# Side-chain edits in a minibinder against a YdhG-like protein

A loop tyrosine, hydrogen-bonded to the backbone of a binder glycine, is the most distinctive residue of this site on the YdhG-like domain-containing protein of Persicitalea jodogahamensis. The binder is a 67-residue helical miniprotein. All structures and binding changes described here are computed predictions, not experimental observations.

Target sequence: MSPDPIKTQAEHPDKYLAELPEDRRVAMEKLRDVLRKNLPAGFIETMNYGMIGYVVPHLLYPPGYHCDPEQPLPFINIASQKNWIAVYHMGLYADEKLIEWFKAEFPKYSRNKLDMGKSCIRFKKTNEIPYELIGDLAGRMSAEEWIAVYEKNLKR

Starting binder sequence: MGKVATEAMELVVRMLNEGKDLEEIVKEAKRFLEENGVKPEDYEEILDVLFLFDGRLFSLLYDKLSR

This is the structural model for those sequences.
Amino acid sequence: MSPDPIKTQAEHPDKYLAELPEDRRVAMEKLRDVLRKNLPAGFIETMNYGMIGYVVPHLLYPPGYHCDPEQPLPFINIASQKNWIAVYHMGLYADEKLIEWFKAEFPKYSRNKLDMGKSCIRFKKTNEIPYELIGDLAGRMSAEEWIAVYEKNLKR
Amino acid sequence: MGKVATEAMELVVRMLNEGKDLEEIVKEAKRFLEENGVKPEDYEEILDVLFLFDGRLFSLLYDKLSR
Repeated sequence: MSPDPIKTQAEHPDKYLAELPEDRRVAMEKLRDVLRKNLPAGFIETMNYGMIGYVVPHLLYPPGYHCDPEQPLPFINIASQKNWIAVYHMGLYADEKLIEWFKAEFPKYSRNKLDMGKSCIRFKKTNEIPYELIGDLAGRMSAEEWIAVYEKNLKR
Repeated sequence: MGKVATEAMELVVRMLNEGKDLEEIVKEAKRFLEENGVKPEDYEEILDVLFLFDGRLFSLLYDKLSR
């Protein structure tokens, strides 16, 4: 008998969002909308690791996530965290040209200093999120391109 | 990444290579950060790297820091 049958997430993004304070929920809903509108084909929305996730399904990438192969390959996650709204974008870490483009574009959309780590963009002010830029970012890497970059730069 | 965060990640990697349980790894990483005076607002550096490395450890550590 295989280990546990395929585990399914019980939580949905709608429930996650419904439990947020209004200002956080509104901002997260707008992020969800721009991601849905701009992500190339091949990504699906789910809940993973306590966040709303945008992933490459196992149908398209059977190996899945290297540390947790039963989970599909993550690409972008969004979350309302204690001190900020976070956008985690693994492609920004894994693709030098993409992060250079994003850093160059950010000042065109925001007077705030870009607050990011290796892959996490942080927004402390929920009314100052540059949704158009986040949408443009989401559209700049296809699922096929992400898989190639992931295998080259992150999988090992 | 700061020196303490780098050392915390080295501890995490060492414990993973030793086959330690994920909960134990997160507990020791959190303890290490606290003992070295890392404030909760500064944990984001290691959480960000941890998500790139292992989302399971990220989720467990984030939960412990949120309590």

That tyrosine is target Tyr65, and its partner is binder Gly55 in helix 4. From helix 3, binder Phe51 lies against target Tyr49, Met51, Asn77, Tyr88 and Met90, while binder Glu44 and Asp48 make polar contacts with the target's Lys118–Arg122 stretch. Each candidate is compared with the parent sequence, the best design up to that point.

## p.Leu52Pro

Carrying p.Leu52Pro, the binder is predicted to attach to the target less firmly. Leu52, in helix 3, rests against target Met90, Tyr93, Lys118 and Ser119, whereas the proline candidate cannot be placed reliably. Proline is shorter and lacks a backbone NH, which may disturb the helix or its fit in this sequence. The edit is dropped.

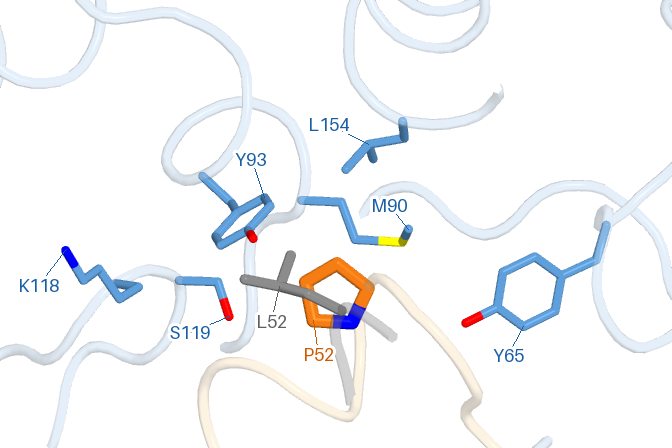
p.Leu52Pro near target Met90, Tyr93, Lys118 and Ser119, with the old side chain gray, the new one orange and target residues blue. Only one of the repeated predictions is pictured each time, with dashes for its possible hydrogen bonds; the description keeps to bonds found in a majority of the models.

## p.Val49Glu and p.Ser66Asn

With p.Val49Glu and p.Ser66Asn together, predicted affinity rises. Binder Val49, in helix 3, lies against target Lys118; glutamate preserves that contact and adds a salt bridge. Binder loop residue Ser66 has no consistent partner, and asparagine only grazes target Lys82. The charge pair is the likelier contributor, but neither edit is tested alone. Both enter the parent sequence.

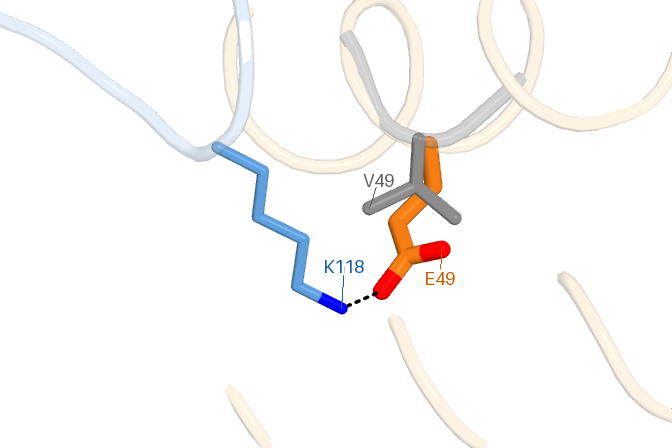
p.Val49Glu beside target Lys118.

## p.Gly55Asn

The p.Gly55Asn candidate should bind less tightly than the parent sequence. Gly55 bonds to target Tyr65 through its backbone, and with asparagine no dependable binding arrangement emerges. A polar amide may be poorly accommodated among the nearby target rings of Tyr49, Tyr65 and Pro74. Glycine stays.

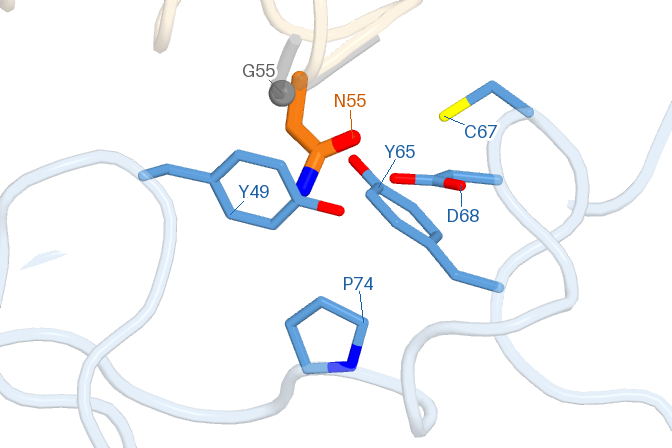
p.Gly55Asn, laid onto the parent pose, near target Tyr49, Tyr65, Cys67, Asp68 and Pro74.

## p.Gly55Ser

p.Gly55Ser leaves the binder's modelled hold much looser. The placement is again uncertain, so the backbone bond to target Tyr65 cannot be confirmed. Serine adds little bulk, which suggests that the cost comes from a hydroxyl in largely nonpolar surroundings. The edit is not retained.

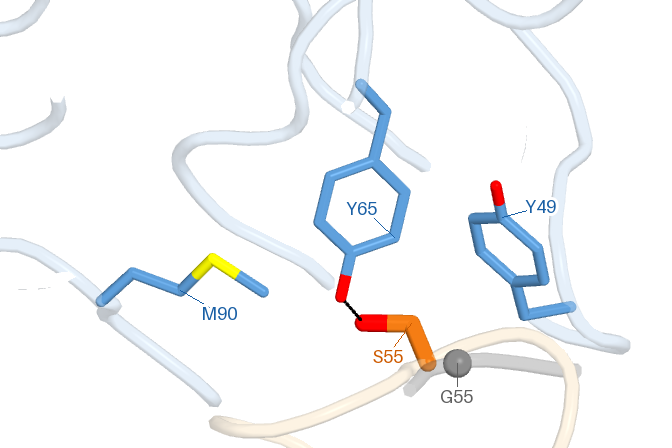
p.Gly55Ser near target Tyr49, Tyr65 and Met90.

## p.Glu44Lys and p.Gly55Ser

The candidate combining p.Glu44Lys and p.Gly55Ser is predicted to perform far worse than the parent sequence and has no well-defined position on the target. In the parent, binder Glu44 in helix 3 leans on target Trp84. Lysine reverses its charge near target Arg122, but the serine edit alone already causes a large predicted loss, so the effect of lysine is unresolved. Neither edit is kept.

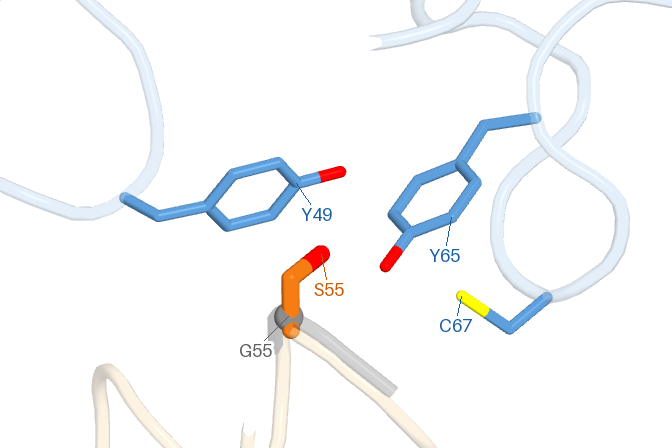
p.Gly55Ser from the double edit, laid onto the parent pose, near target Tyr49, Tyr65 and Cys67.

## p.Leu52Pro with Glu49 and Asn66 present

Carrying p.Leu52Pro in this background, the binder is expected to attach more firmly. Leucine touches target Tyr93, Lys118 and Ser119, and proline retains only Tyr93. Hydrogen bonds appear around it, from the binder Asp48 backbone to target Ser119, from binder Glu49 to target Tyr93, and from the binder Phe53 backbone to target Arg156.

A compact ring near the end of helix 3 may let these neighbours settle closer to the target. The opposite result in the starting sequence suggests that the benefit depends on Glu49, Asn66 or both. Pro52 is carried forward.

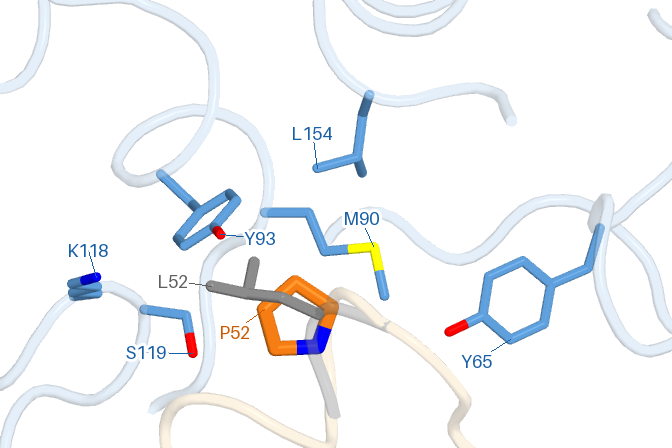
p.Leu52Pro near target Met90, Tyr93, Lys118, Ser119 and Leu154.

## p.Gly55Ile

When p.Gly55Ile modifies the binder, its computed affinity rises. Isoleucine keeps the backbone bond to target Tyr65 and adds side-chain contact with target Tyr49, Tyr65 and Pro74. The binder shifts, bringing its Glu44 to target Lys82 and Asn83. Binder Asp48 gives up target Gly117 and its backbone bond to Ser119, and binder Glu49 loses its bond to target Tyr93.

Together with the asparagine and serine results, this suggests a pocket that accepts bulk if it is hydrophobic, although those candidates lack Pro52. Ile55 joins the parent sequence.

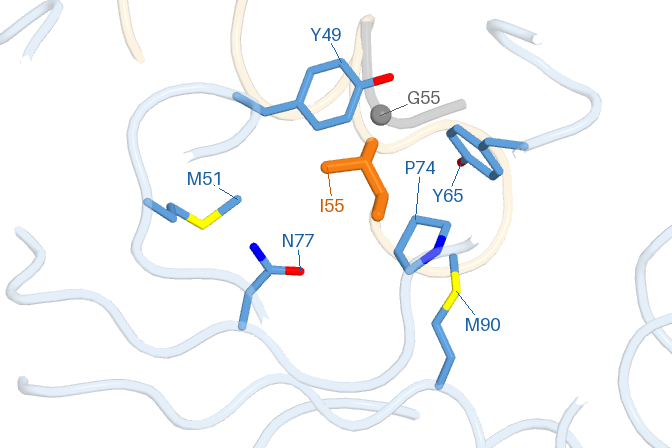
p.Gly55Ile among target Tyr49, Met51, Tyr65, Pro74, Asn77 and Met90.

## p.Tyr62Met

The p.Tyr62Met candidate should bind about as well as the parent sequence. Binder Tyr62, in helix 4, lies along target Gln81 and hydrogen-bonds to the backbone of target Lys82. Methionine keeps only the Gln81 contact, so that bond appears dispensable here. With no clear gain, tyrosine stays.

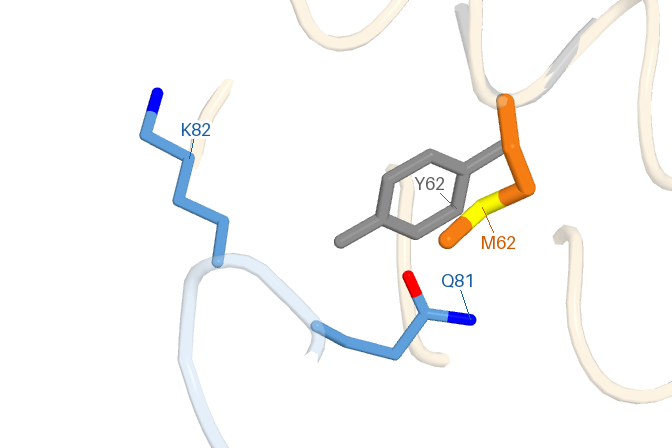
p.Tyr62Met beside target Gln81 and Lys82.

## p.Asp48Gly

p.Asp48Gly leaves the predicted hold about as it was. Binder Asp48, in helix 3, contacts target Tyr88 and Cys120, with a hydrogen bond to Tyr88 and a salt bridge to Arg122; glycine merely brushes Tyr88. Other changes may compensate. Binder Glu45 meets target Trp84 and leaves the like charge of target Asp115, while binder Glu49 reaches target Gly117. The edit is not adopted.

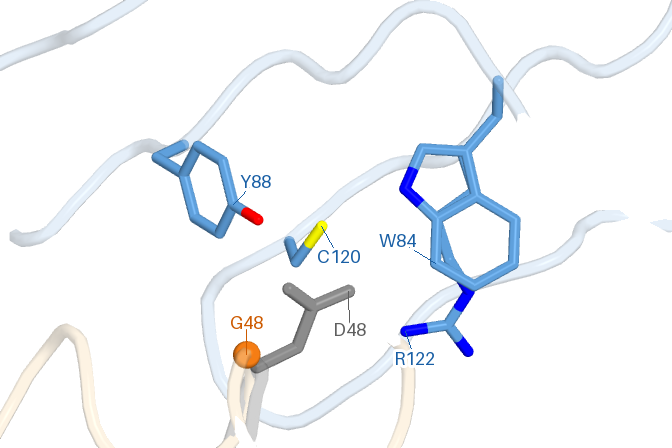
p.Asp48Gly near target Trp84, Tyr88, Cys120 and Arg122.

## p.Tyr62Phe

Against the target, the p.Tyr62Phe candidate is predicted to perform far worse than the parent sequence. Phenylalanine still touches target Gln81 but cannot bond to the Lys82 backbone, and binder Glu44 loses target Lys82 and Asn83. Methionine lacks the same hydroxyl at no evident cost, so the missing bond is not a sufficient explanation. A rigid ring without a polar anchor may adapt less well than a flexible chain. Tyr62 remains.

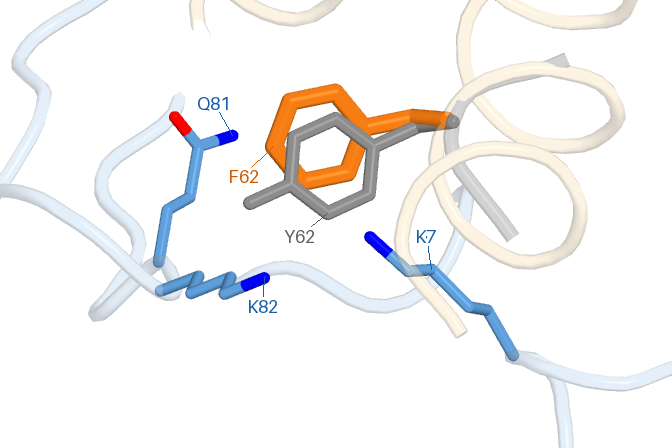
p.Tyr62Phe near target Lys7, Gln81 and Lys82.

## p.Arg56Ala

Carrying p.Arg56Ala, the binder is expected to attach much less firmly. Binder Arg56, in helix 4, lies against target Tyr49 and hydrogen-bonds to the backbone of target Cys67. Alanine has neither the reach nor the donor groups for this role, which plausibly explains why the candidate has no reliable placement. Arginine is retained.

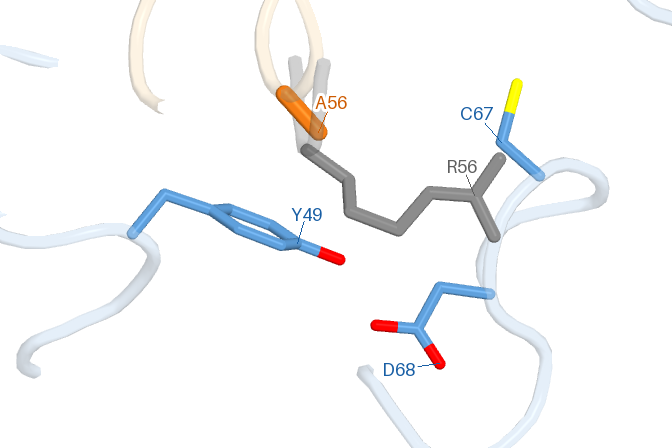
p.Arg56Ala, laid onto the parent pose, near target Tyr49, Cys67 and Asp68.

## p.Asp54Tyr

With p.Asp54Tyr, modelled affinity falls sharply. Binder Asp54 sits in the loop between helices 3 and 4, touching target Cys67, and the tyrosine candidate has no clear docking position. A large ring may crowd the target loop or disrupt a turn that suits aspartate; the contacts do not distinguish these possibilities. The edit is dropped.

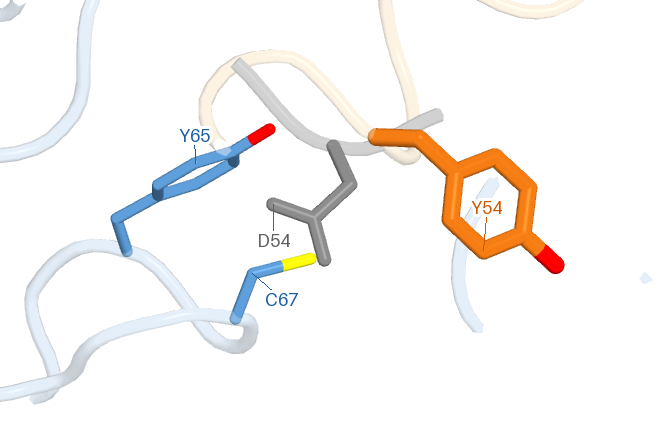
p.Asp54Tyr near target Tyr65 and Cys67.

## p.Ile55Lys and p.Ser59Phe

The candidate with p.Ile55Lys and p.Ser59Phe should bind far less tightly than the parent sequence, and its placement is uncertain. Lysine puts a charge where isoleucine meets target Tyr49, Tyr65 and Pro74. One helical turn away, phenylalanine replaces the small hydroxyl through which binder Ser59 bonds to the backbone of target Tyr49. Either could account for the loss, and neither is kept.

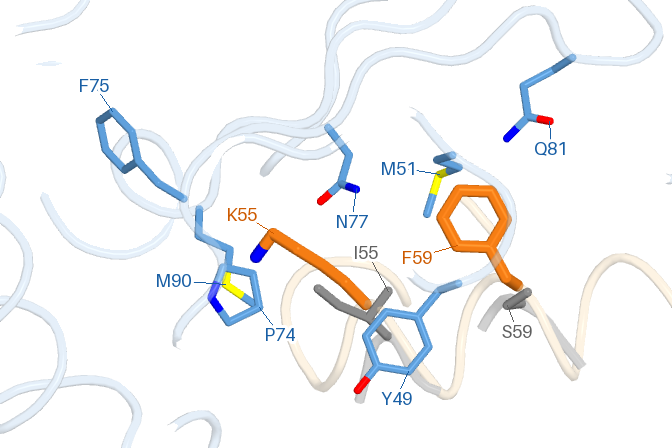
p.Ile55Lys and p.Ser59Phe, laid onto the parent pose, near target Tyr49, Met51, Pro74, Asn77, Gln81 and Met90.

## p.Leu65Val

p.Leu65Val leaves the computed hold tighter. Neither leucine nor valine at this binder loop position has a persistent target contact, so local contacts do not explain the gain. Elsewhere, binder Phe53 meets target Arg156 and bonds to it through its own backbone, and binder Arg56 settles against target Cys67. Binder Glu44 releases target Lys82 and Asn83. The effect is presumably indirect, through the seating of the binder. Val65 enters the parent sequence.

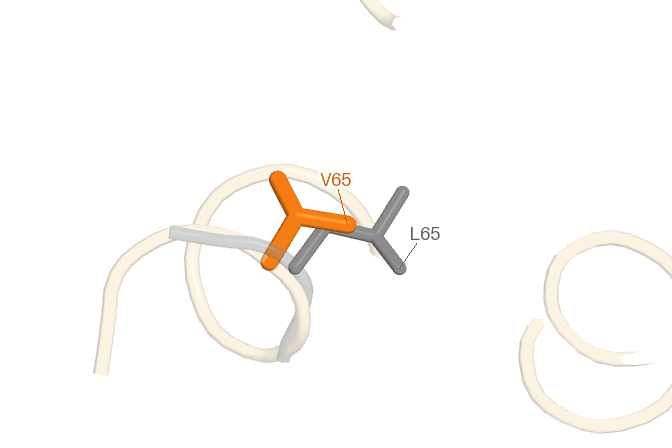
p.Leu65Val, with no target residue close enough to be drawn.

## p.Ser59Glu

The p.Ser59Glu candidate is predicted to perform far worse than the parent sequence. The serine's hydrogen bond to the backbone of target Tyr49 disappears, glutamate finds no lasting partner, and the binder adopts a different pose. The position probably has little room for a larger side chain, consistent with the earlier double edit containing phenylalanine. Ser59 stays.

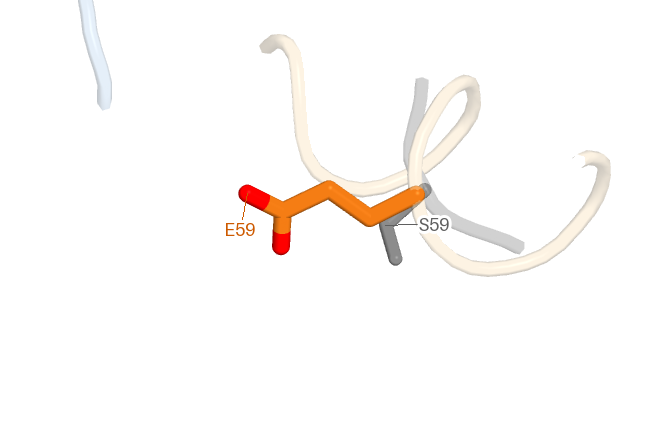
p.Ser59Glu, with the parent binder laid onto the new pose and no target residue close enough to be drawn.

## p.Asp48Gly with Val65 present

Carrying p.Asp48Gly in this background, the binder is predicted to attach much less firmly. Binder Asp48 now lies against target Gly117 and Lys118, bonds to the Lys118 backbone and pairs with target Arg122. Glycine only skims target Tyr88. Binder Glu49 also loses its salt bridge to target Lys118, and binder Phe53 loses target Arg156, although binder Glu44 regains target Lys82 and Asn83.

The same edit is roughly neutral before p.Leu65Val, which suggests that the current seating relies more heavily on the aspartate. Asp48 is retained.

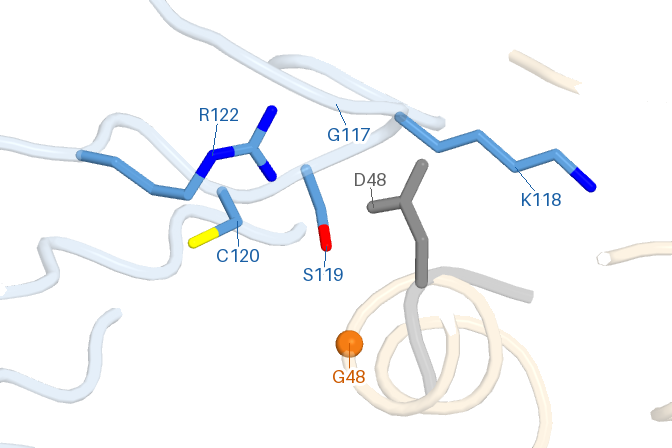
p.Asp48Gly near target Gly117, Lys118, Ser119, Cys120 and Arg122.

## Overall best design

The best design carries p.Val49Glu, p.Leu52Pro, p.Gly55Ile, p.Leu65Val and p.Ser66Asn. It is predicted to bind far better than the starting binder, with a confidently modelled interface.

Final binder sequence: MGKVATEAMELVVRMLNEGKDLEEIVKEAKRFLEENGVKPEDYEEILDELFPFDIRLFSLLYDKVNR

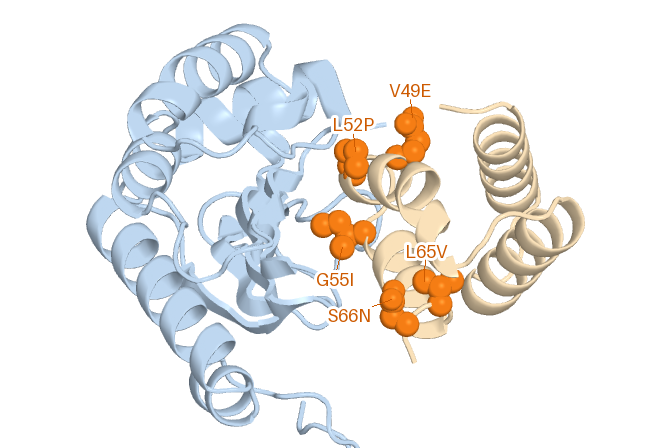
The final complex, with the target pale blue, the binder pale orange and side chains that differ from the start shown as orange spheres.

## What the target wants from a binder

The predictions favor a hydrophobic centre. Binder Ile55 sits among target Tyr49, Tyr65, Pro74 and Met90 while keeping its backbone bond to Tyr65. Binder Phe51 and Phe58, which are never edited, cover target Met51 and Tyr88. Pro52 against target Tyr93 is favored only once Glu49 and Asn66 are present.

Around this centre, the predictions favor acidic residues at binder positions 48 and 49, facing target Arg122 and Lys118. They also favor a long hydrogen-bond donor such as arginine at 56, reaching the target Cys67 backbone, and a small hydroxyl at 59, reaching the target Tyr49 backbone. Tyrosine or methionine suits position 62 beside target Gln81, and valine at 65 appears to help indirectly.

They disfavor polar side chains at binder position 55, tyrosine at 54, alanine at 56, larger residues at 59, phenylalanine at 62 and, with Val65 present, glycine at 48. Because the results at positions 48 and 52 change with the background, an edit is best reassessed whenever the parent sequence changes.